# Recognition of a DUF4325 domain by an antibody Fv

The target is a DUF4325 domain-containing protein: MRYSLCKDVGISENGGTYLTYGIKVFCKEGVKLIEDVSTDYYFVKSIVDRFTKFKLDPVHIYEAIQDAFAEY

The starting Fv is: VH: QVQLQQPGAELVRPGASVKLSCKASGYSFTYSNINWFKQRPDQGLEWIGRINLYTGDTHYNQKFKDKAILTVDRSSSTAYMQLSSLTSEDSAVYYCTRRVFDLLTGELTDYWGQGTSVTVSS VL: DVVMTQTPLSLPVSLGDQASISCRSSQTVPQLNGNTLLHWYLQKPGQSPKLLIYKASNRASGVPDRFSGSGSGTDFTLKISRVEAEDLGVYFCSQDRGGLRTFGGGTKLEIK

Numbering runs sequentially along each chain. Antibody residues are labelled VH or VL, and unlabelled residues belong to the target. Structures and binding outcomes alike are computed, not measured.

The site centres on a helical stretch from Pro58 to Glu71, where aromatic Tyr62 lies near acidic Glu63 and Asp67. Arg50, Phe54 and Leu56 form one flank, and Val25, Glu29 and Lys32 another. Each mutant is compared with the reference, the best design so far, which is initially the starting Fv.

## VH Arg50 to Val, VL Leu37 to Glu

VH Arg50 forms a salt bridge with Asp67, while VL Leu37 grazes Gln66. The mutant scores far below the reference and has no reliable pose. Removing a positive charge and adding a negative one probably suits this acidic helix poorly.

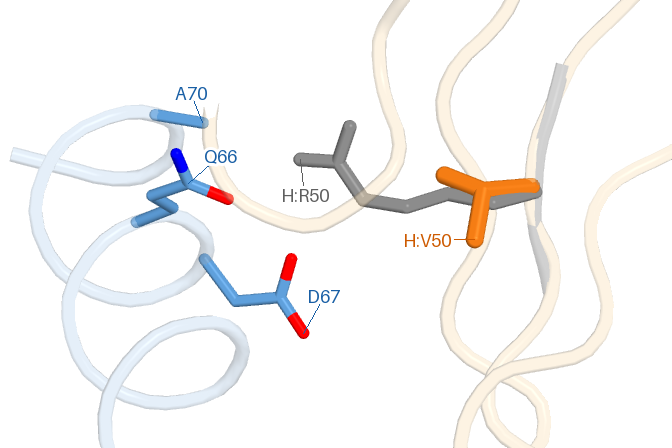
VH Arg50 to Val is overlaid on the reference pose near Gln66, Asp67 and Ala70, with the old side chain gray, the new orange and target residues blue. Throughout, dashed lines are the polar contacts of just the one model drawn; some don't hold up in repeat predictions, and the text doesn't count them.

## VH Tyr31 to Val, Phe101 to Val and Leu103 to Ile

VH Tyr31 rests against Arg50, Phe54 and Leu56. VH Phe101 packs on Tyr62 and makes a backbone hydrogen bond with Val59, and VH Leu103 contacts Val25, Lys32 and Tyr62. Predicted binding is much worse, with no dependable placement. Valine may be too small to replace either ring.

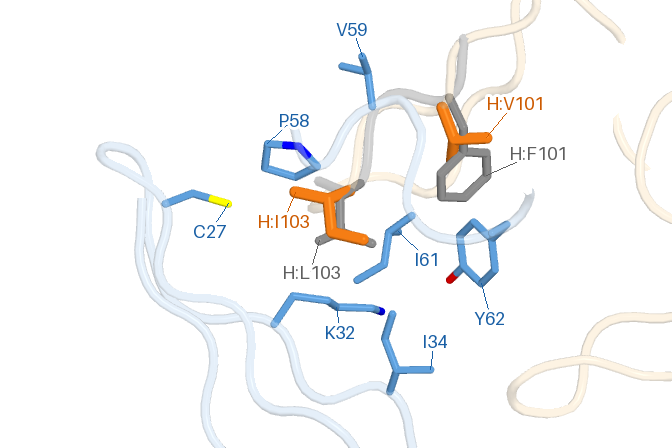
VH Leu103 to Ile and Phe101 to Val are shown with Lys32, Val59 and Tyr62.

## VH Asn33 to Arg and Phe101 to Val

VH Asn33 hydrogen-bonds to Asp67, and VH Phe101 lies against Tyr62. By the model, this mutant is far less likely to bind, and its position is unresolved. Arginine complements aspartate in charge, but it may be too long here, or the missing ring may dominate.

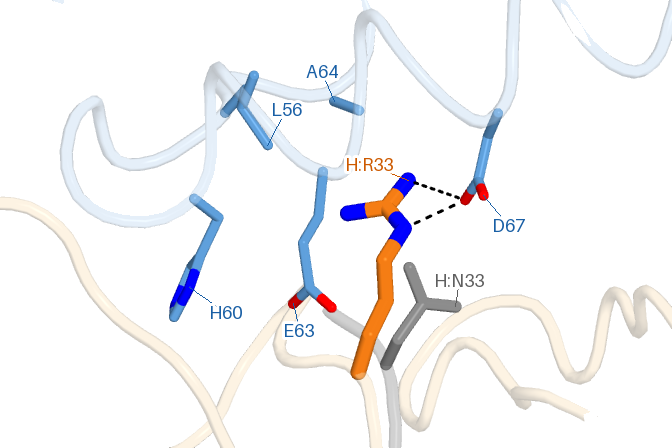
VH Asn33 to Arg is shown near Glu63, Ala64 and Asp67.

## VH Arg50 to Leu, Val100 to Ala and Leu104 to Thr

These residues meet Asp67, Val59 and Glu29, respectively. Replacing them is predicted to weaken binding greatly, and no convincing complex emerges. The salt bridge is again impossible, and the smaller CDR-H3 side chains may also cost packing.

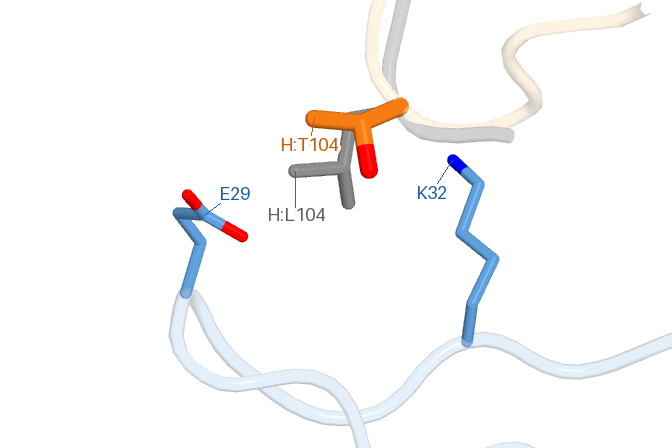
VH Leu104 to Thr is overlaid on the reference pose beside Glu29 and Lys32.

## VH Tyr31 to Asn and Phe101 to Val, VL Arg101 to Leu

The two VH rings contact Phe54 and Tyr62, respectively, and VL Arg101 pairs with Glu63. The mutant scores well below the reference, without a trustworthy pose. Either the lost aromatic surface or the lost ion pair could be responsible.

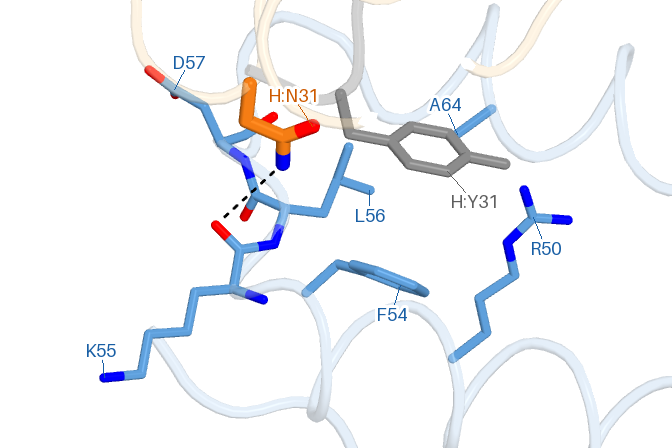
VH Tyr31 to Asn is shown with Arg50, Phe54 and Leu56.

## VH Tyr31 to Thr and Phe101 to Glu, VL Asp96 to Ile

The same rings change, along with VL Asp96, which hydrogen-bonds to Gln66. The model expects much worse binding and settles on no arrangement. Glutamate probably fits badly where a ring packs on Tyr62, and isoleucine offers no side-chain hydrogen bond.

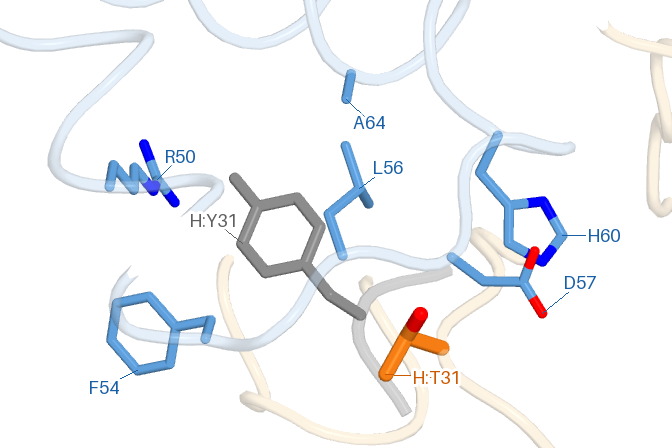
VH Tyr31 to Thr is shown with Arg50, Phe54 and Leu56.

## VL Leu37 to Asn and Gly98 to Arg

Both original residues only brush Gln66. The mutant scores above the reference and replaces it, so both mutations carry forward.

VL Asn37 packs on Tyr62 and hydrogen-bonds to it, while VL Arg98 lightly touches Gln66, Phe69, Ala70 and Tyr72. VH Tyr31 gains hydrogen bonds to His60 and Asp67, although VH Leu103 and VL Leu32 stop packing on Tyr62. A small amide plausibly suits a tyrosine's ring and hydroxyl together, but neither mutation is tested alone.

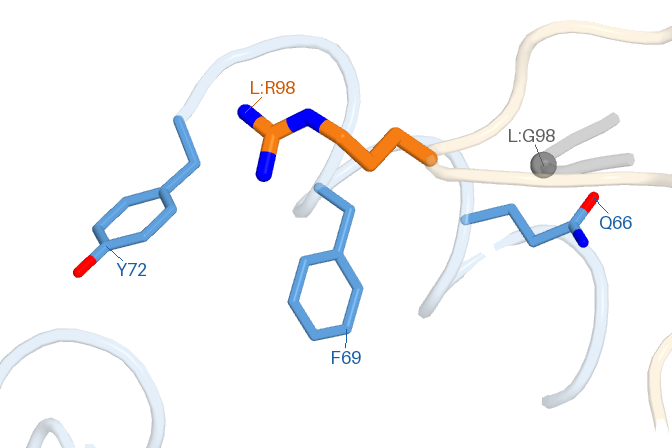
VL Gly98 to Arg is shown with Gln66, Phe69 and Tyr72.

## VH Tyr31 to Leu and His59 to Lys, VL Gly99 to Phe

VH Tyr31 now packs on Phe54, Leu56, His60 and Ala64. VH His59 lies against Asp67, Ala70 and Glu71, and VL Gly99 skims Gln66. These mutations are predicted to weaken binding sharply, leaving the pose uncertain. Leucine lacks tyrosine's hydroxyl, and phenylalanine may crowd the glycine's position.

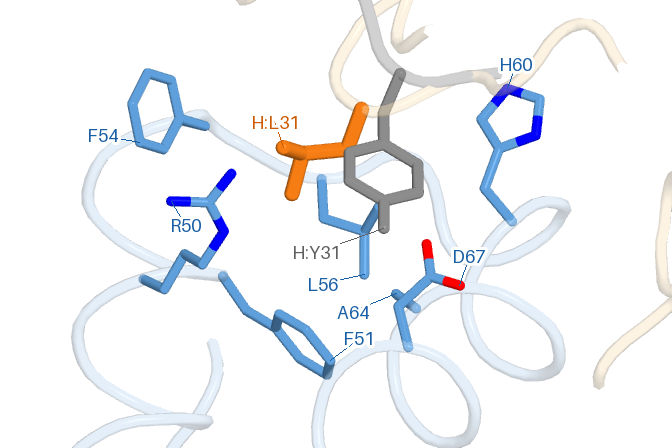
VH Tyr31 to Leu is shown with Phe54, Leu56, His60 and Asp67.

## VH Thr30 to Ile and Leu103 to Ile, VL Asn37 to Tyr

VH Thr30 grazes Phe54, VH Leu103 packs on Val25, Lys32 and Pro58, and VL Asn37 bonds to Tyr62. The mutant is much less likely to bind, by the model, and cannot be placed reliably. A ring may not fit the amide's niche, and isoleucine's different branching may disturb CDR-H3 packing.

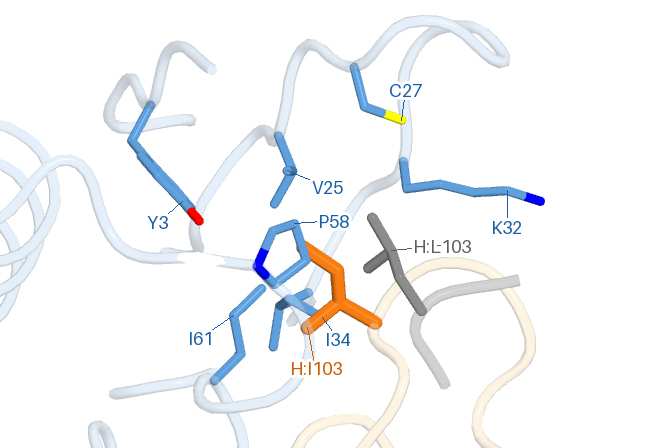
VH Leu103 to Ile is overlaid on the reference pose near Val25, Lys32 and Pro58.

## VH Ser32 to Val, VL Lys55 to Arg and Gly99 to Gln

VH Ser32 and VL Gly99 lightly touch His60 and Gln66, respectively, and VL Lys55 packs on Tyr62. This combination scores far below the reference. VL Gln99 reaches Ala70, but VL Arg55 only brushes Tyr62, and VH Phe101 stops packing on Val59. These modest changes do not fully explain so large a drop.

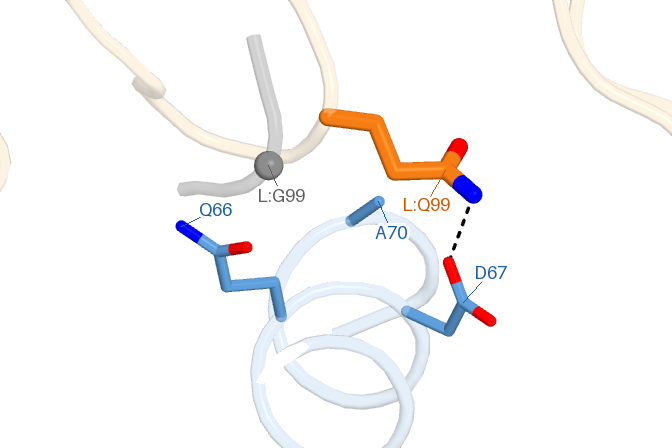
VL Gly99 to Gln is shown with Gln66, Asp67 and Ala70.

## VH Val100 to Tyr, VL Leu32 to Gly

VH Val100 has slight contact with Val59, as does VL Leu32 with Glu35, Asp36 and Val37. The mutant is predicted to bind far worse. It docks differently, with VH Tyr100 packed and hydrogen-bonded against Gln66 and VL Gly32 making no lasting contact. The larger ring may not fit the original arrangement.

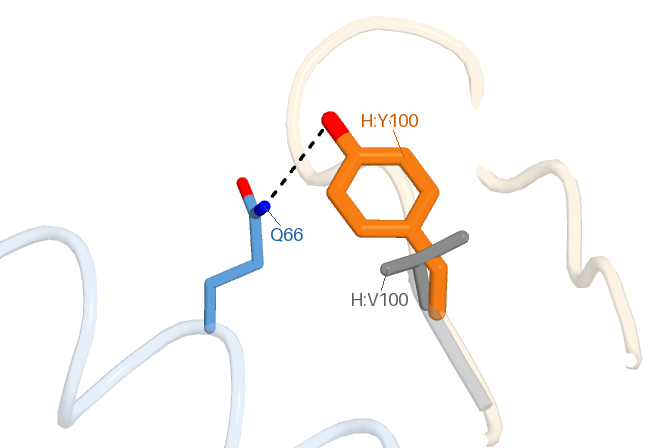
VH Val100 to Tyr is shown near Gln66, with the reference overlaid on the mutant's pose.

## VH Ser28 to Trp, VL Gly99 to Asn

VH Ser28 grazes His60, and VL Gly99 grazes Gln66. The mutant falls far below the reference in the model's scoring. It adopts another pose, in which neither new residue holds a contact. Glycine may permit a loop shape that other residues disfavor, although it is never replaced alone.

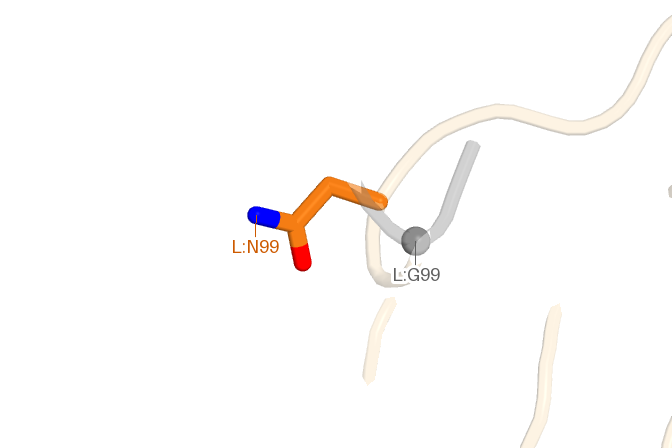
VL Gly99 to Asn is shown with the reference overlaid on the mutant's pose and no target residue near enough to draw.

## VH Ser32 to Glu, VL His39 to Phe

VH Ser32 brushes His60, while VL His39 hydrogen-bonds to Tyr62. The pair is predicted to weaken binding greatly. VH Glu32 packs on His60, but VL Phe39 keeps only faint contact with Tyr62. The lost hydrogen bond may matter, as may extra negative charge near an acidic helix.

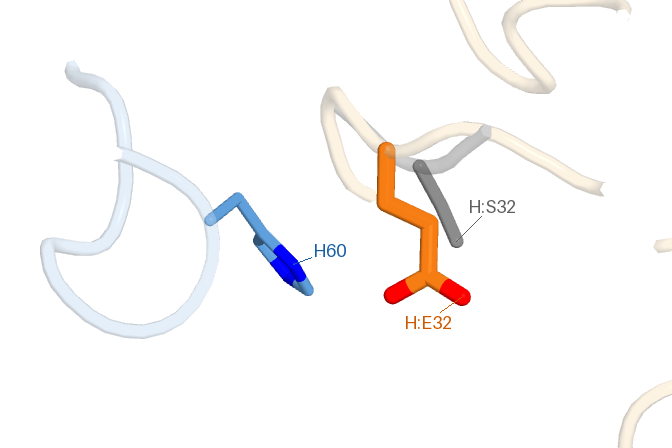
VH Ser32 to Glu is shown beside His60.

## VH Thr30 to Ser, Asn33 to His and Phe101 to Tyr

VH Thr30 skims Phe54, and VH Asn33 bonds to Asp67. VH Phe101 packs on Val59, Ile61 and Tyr62. The mutant is predicted to bind better and becomes the reference, carrying all three mutations forward.

VH His33 keeps the Asp67 hydrogen bond and adds packing on Glu63, Ala64 and Asp67. VH Tyr101 retains the backbone bond to Val59 and packing on Ile61 and Tyr62, while VH Ser30 grazes His60. VH Tyr31 trades His60 and Ala64 for Arg50. Histidine may fill space without sacrificing polarity, though its share of the gain is not isolated.

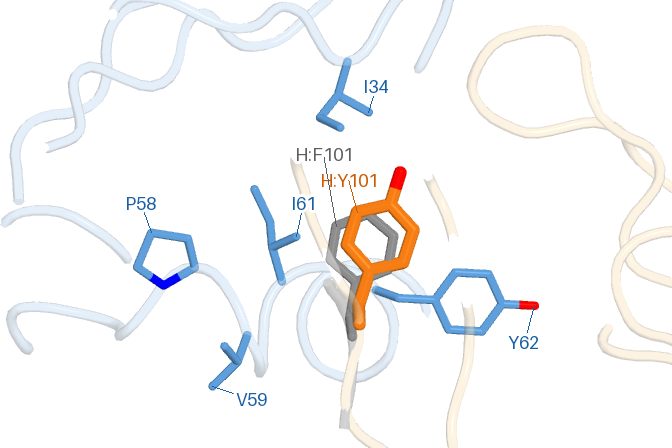
VH Phe101 to Tyr is shown with Val59, Ile61 and Tyr62.

## VH Tyr31 to Phe, Arg50 to Lys and Tyr54 to Glu

Both tyrosines pack on Phe54, and VH Arg50 lies against Glu63 and salt-bridges Asp67. The model finds binding far less likely and gives no reliable pose. Lysine keeps the charge but lacks arginine's flat bonding group, and glutamate is probably a poor partner for Phe54.

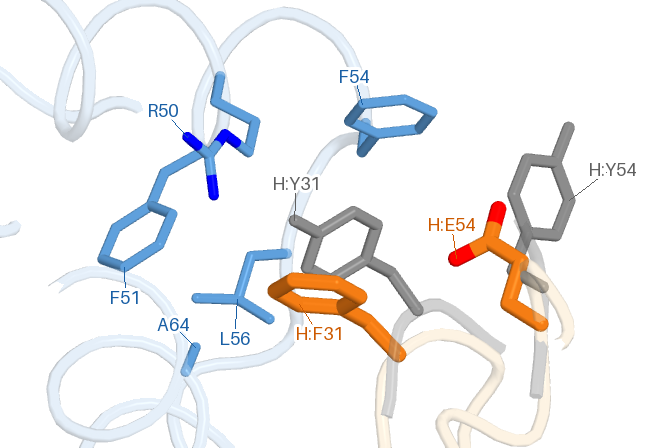
VH Tyr31 to Phe and Tyr54 to Glu are shown with Arg50, Phe54 and Leu56.

## VH Ser32 to Ala and His33 to Asn

VH Ser32 now packs on His60, and VH His33 covers Glu63, Ala64 and Asp67. The mutant scores well below the reference. The pose shifts: VH Asn33 bonds to Asp67 but packs on Glu71, VH Ala32 grazes Asp67, and VH Tyr54 leaves Phe54. The original pair may help position CDR-H1 along the helix.

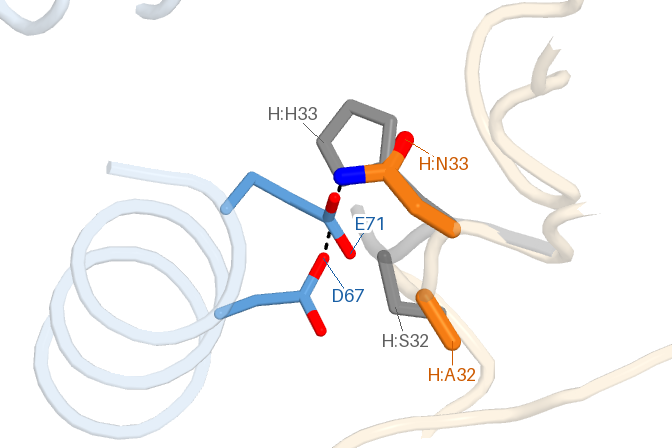
VH His33 to Asn and Ser32 to Ala are shown near Asp67 and Glu71, with the reference overlaid on the mutant's pose.

## VH Tyr31 to Trp and Tyr54 to Phe

VH Tyr31 contacts Arg50, Phe54 and Leu56, and VH Tyr54 adjoins Phe54. Predicted binding is much worse. Both new rings keep those partners, VH Trp31 adds Phe51, and VH Asp57 gains a salt bridge with Arg50. However, the Fv shifts, and VH His59 loses its hydrogen bond to Asp67. Gains on the flank seem to come at the centre's expense.

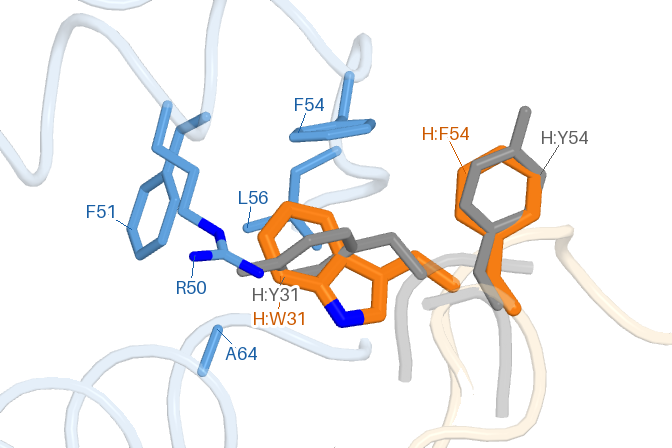
VH Tyr31 to Trp and Tyr54 to Phe are shown with Arg50, Phe51, Phe54 and Leu56.

## VH Leu103 to Met, VL Arg98 to Thr

VH Leu103 packs on Val25, Lys32 and Ile34. VL Arg98 now lies against Phe69 and Tyr72, with a backbone hydrogen bond to Ala70. The mutant scores far below the reference. In a different pose, VH Met103 meets Tyr62, Ile65 and Gln66, while VL Thr98 has no steady partner. The original residues probably anchor separate edges of the site.

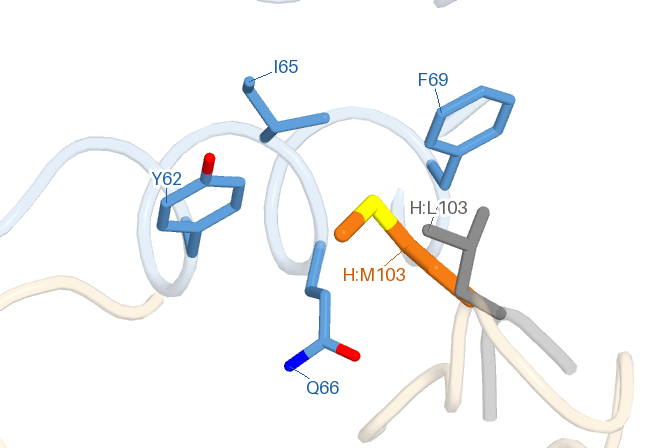
VH Leu103 to Met is shown near Tyr62, Ile65 and Gln66, with the reference overlaid on the mutant's pose.

## The resulting design and what the target asks of a binder

The best design is: VH: QVQLQQPGAELVRPGASVKLSCKASGYSFSYSHINWFKQRPDQGLEWIGRINLYTGDTHYNQKFKDKAILTVDRSSSTAYMQLSSLTSEDSAVYYCTRRVYDLLTGELTDYWGQGTSVTVSS VL: DVVMTQTPLSLPVSLGDQASISCRSSQTVPQLNGNTNLHWYLQKPGQSPKLLIYKASNRASGVPDRFSGSGSGTDFTLKISRVEAEDLGVYFCSQDRRGLRTFGGGTKLEIK

It carries VH Ser30, His33 and Tyr101 with VL Asn37 and Arg98. It is predicted to bind far better than the starting Fv, although its modelled interface is only moderately certain.

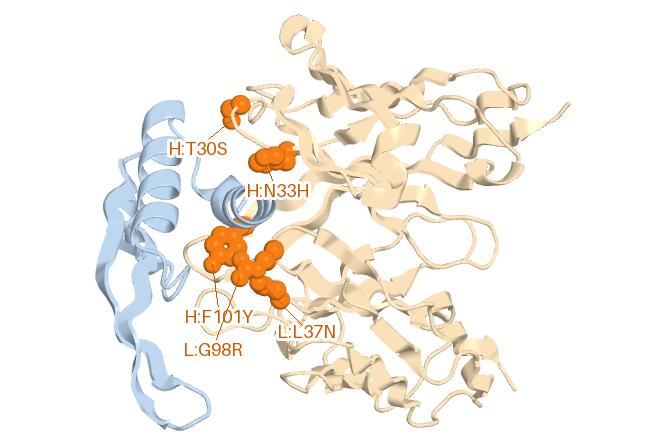
The final complex shows the target in pale blue, the Fv in pale orange and the side chains that differ from the start as orange spheres.

Because mutations always come in groups, preferences at single positions are inferences. At the acidic helix face, the predictions favor arginines at VH 50 and VL 101, pairing with Asp67 and Glu63, supported by histidines at VH 33 and VH 59. Around Tyr62 they favor an aromatic ring at VH 101 and hydrogen-bonding side chains such as VL Asn37, His39 and Asp96. On the flanks they favor tyrosines at VH 31 and VH 54 against Phe54, leucine at VH 103 against Val25 and Ile34, and a long arginine at VL 98 along Phe69 and Tyr72.

The predictions argue against removing these rings or salt bridges, adding acidic residues, and replacing the small VH Ser32 or VL Gly99. A new contact appears to be of little value when it displaces the Fv from the central helix.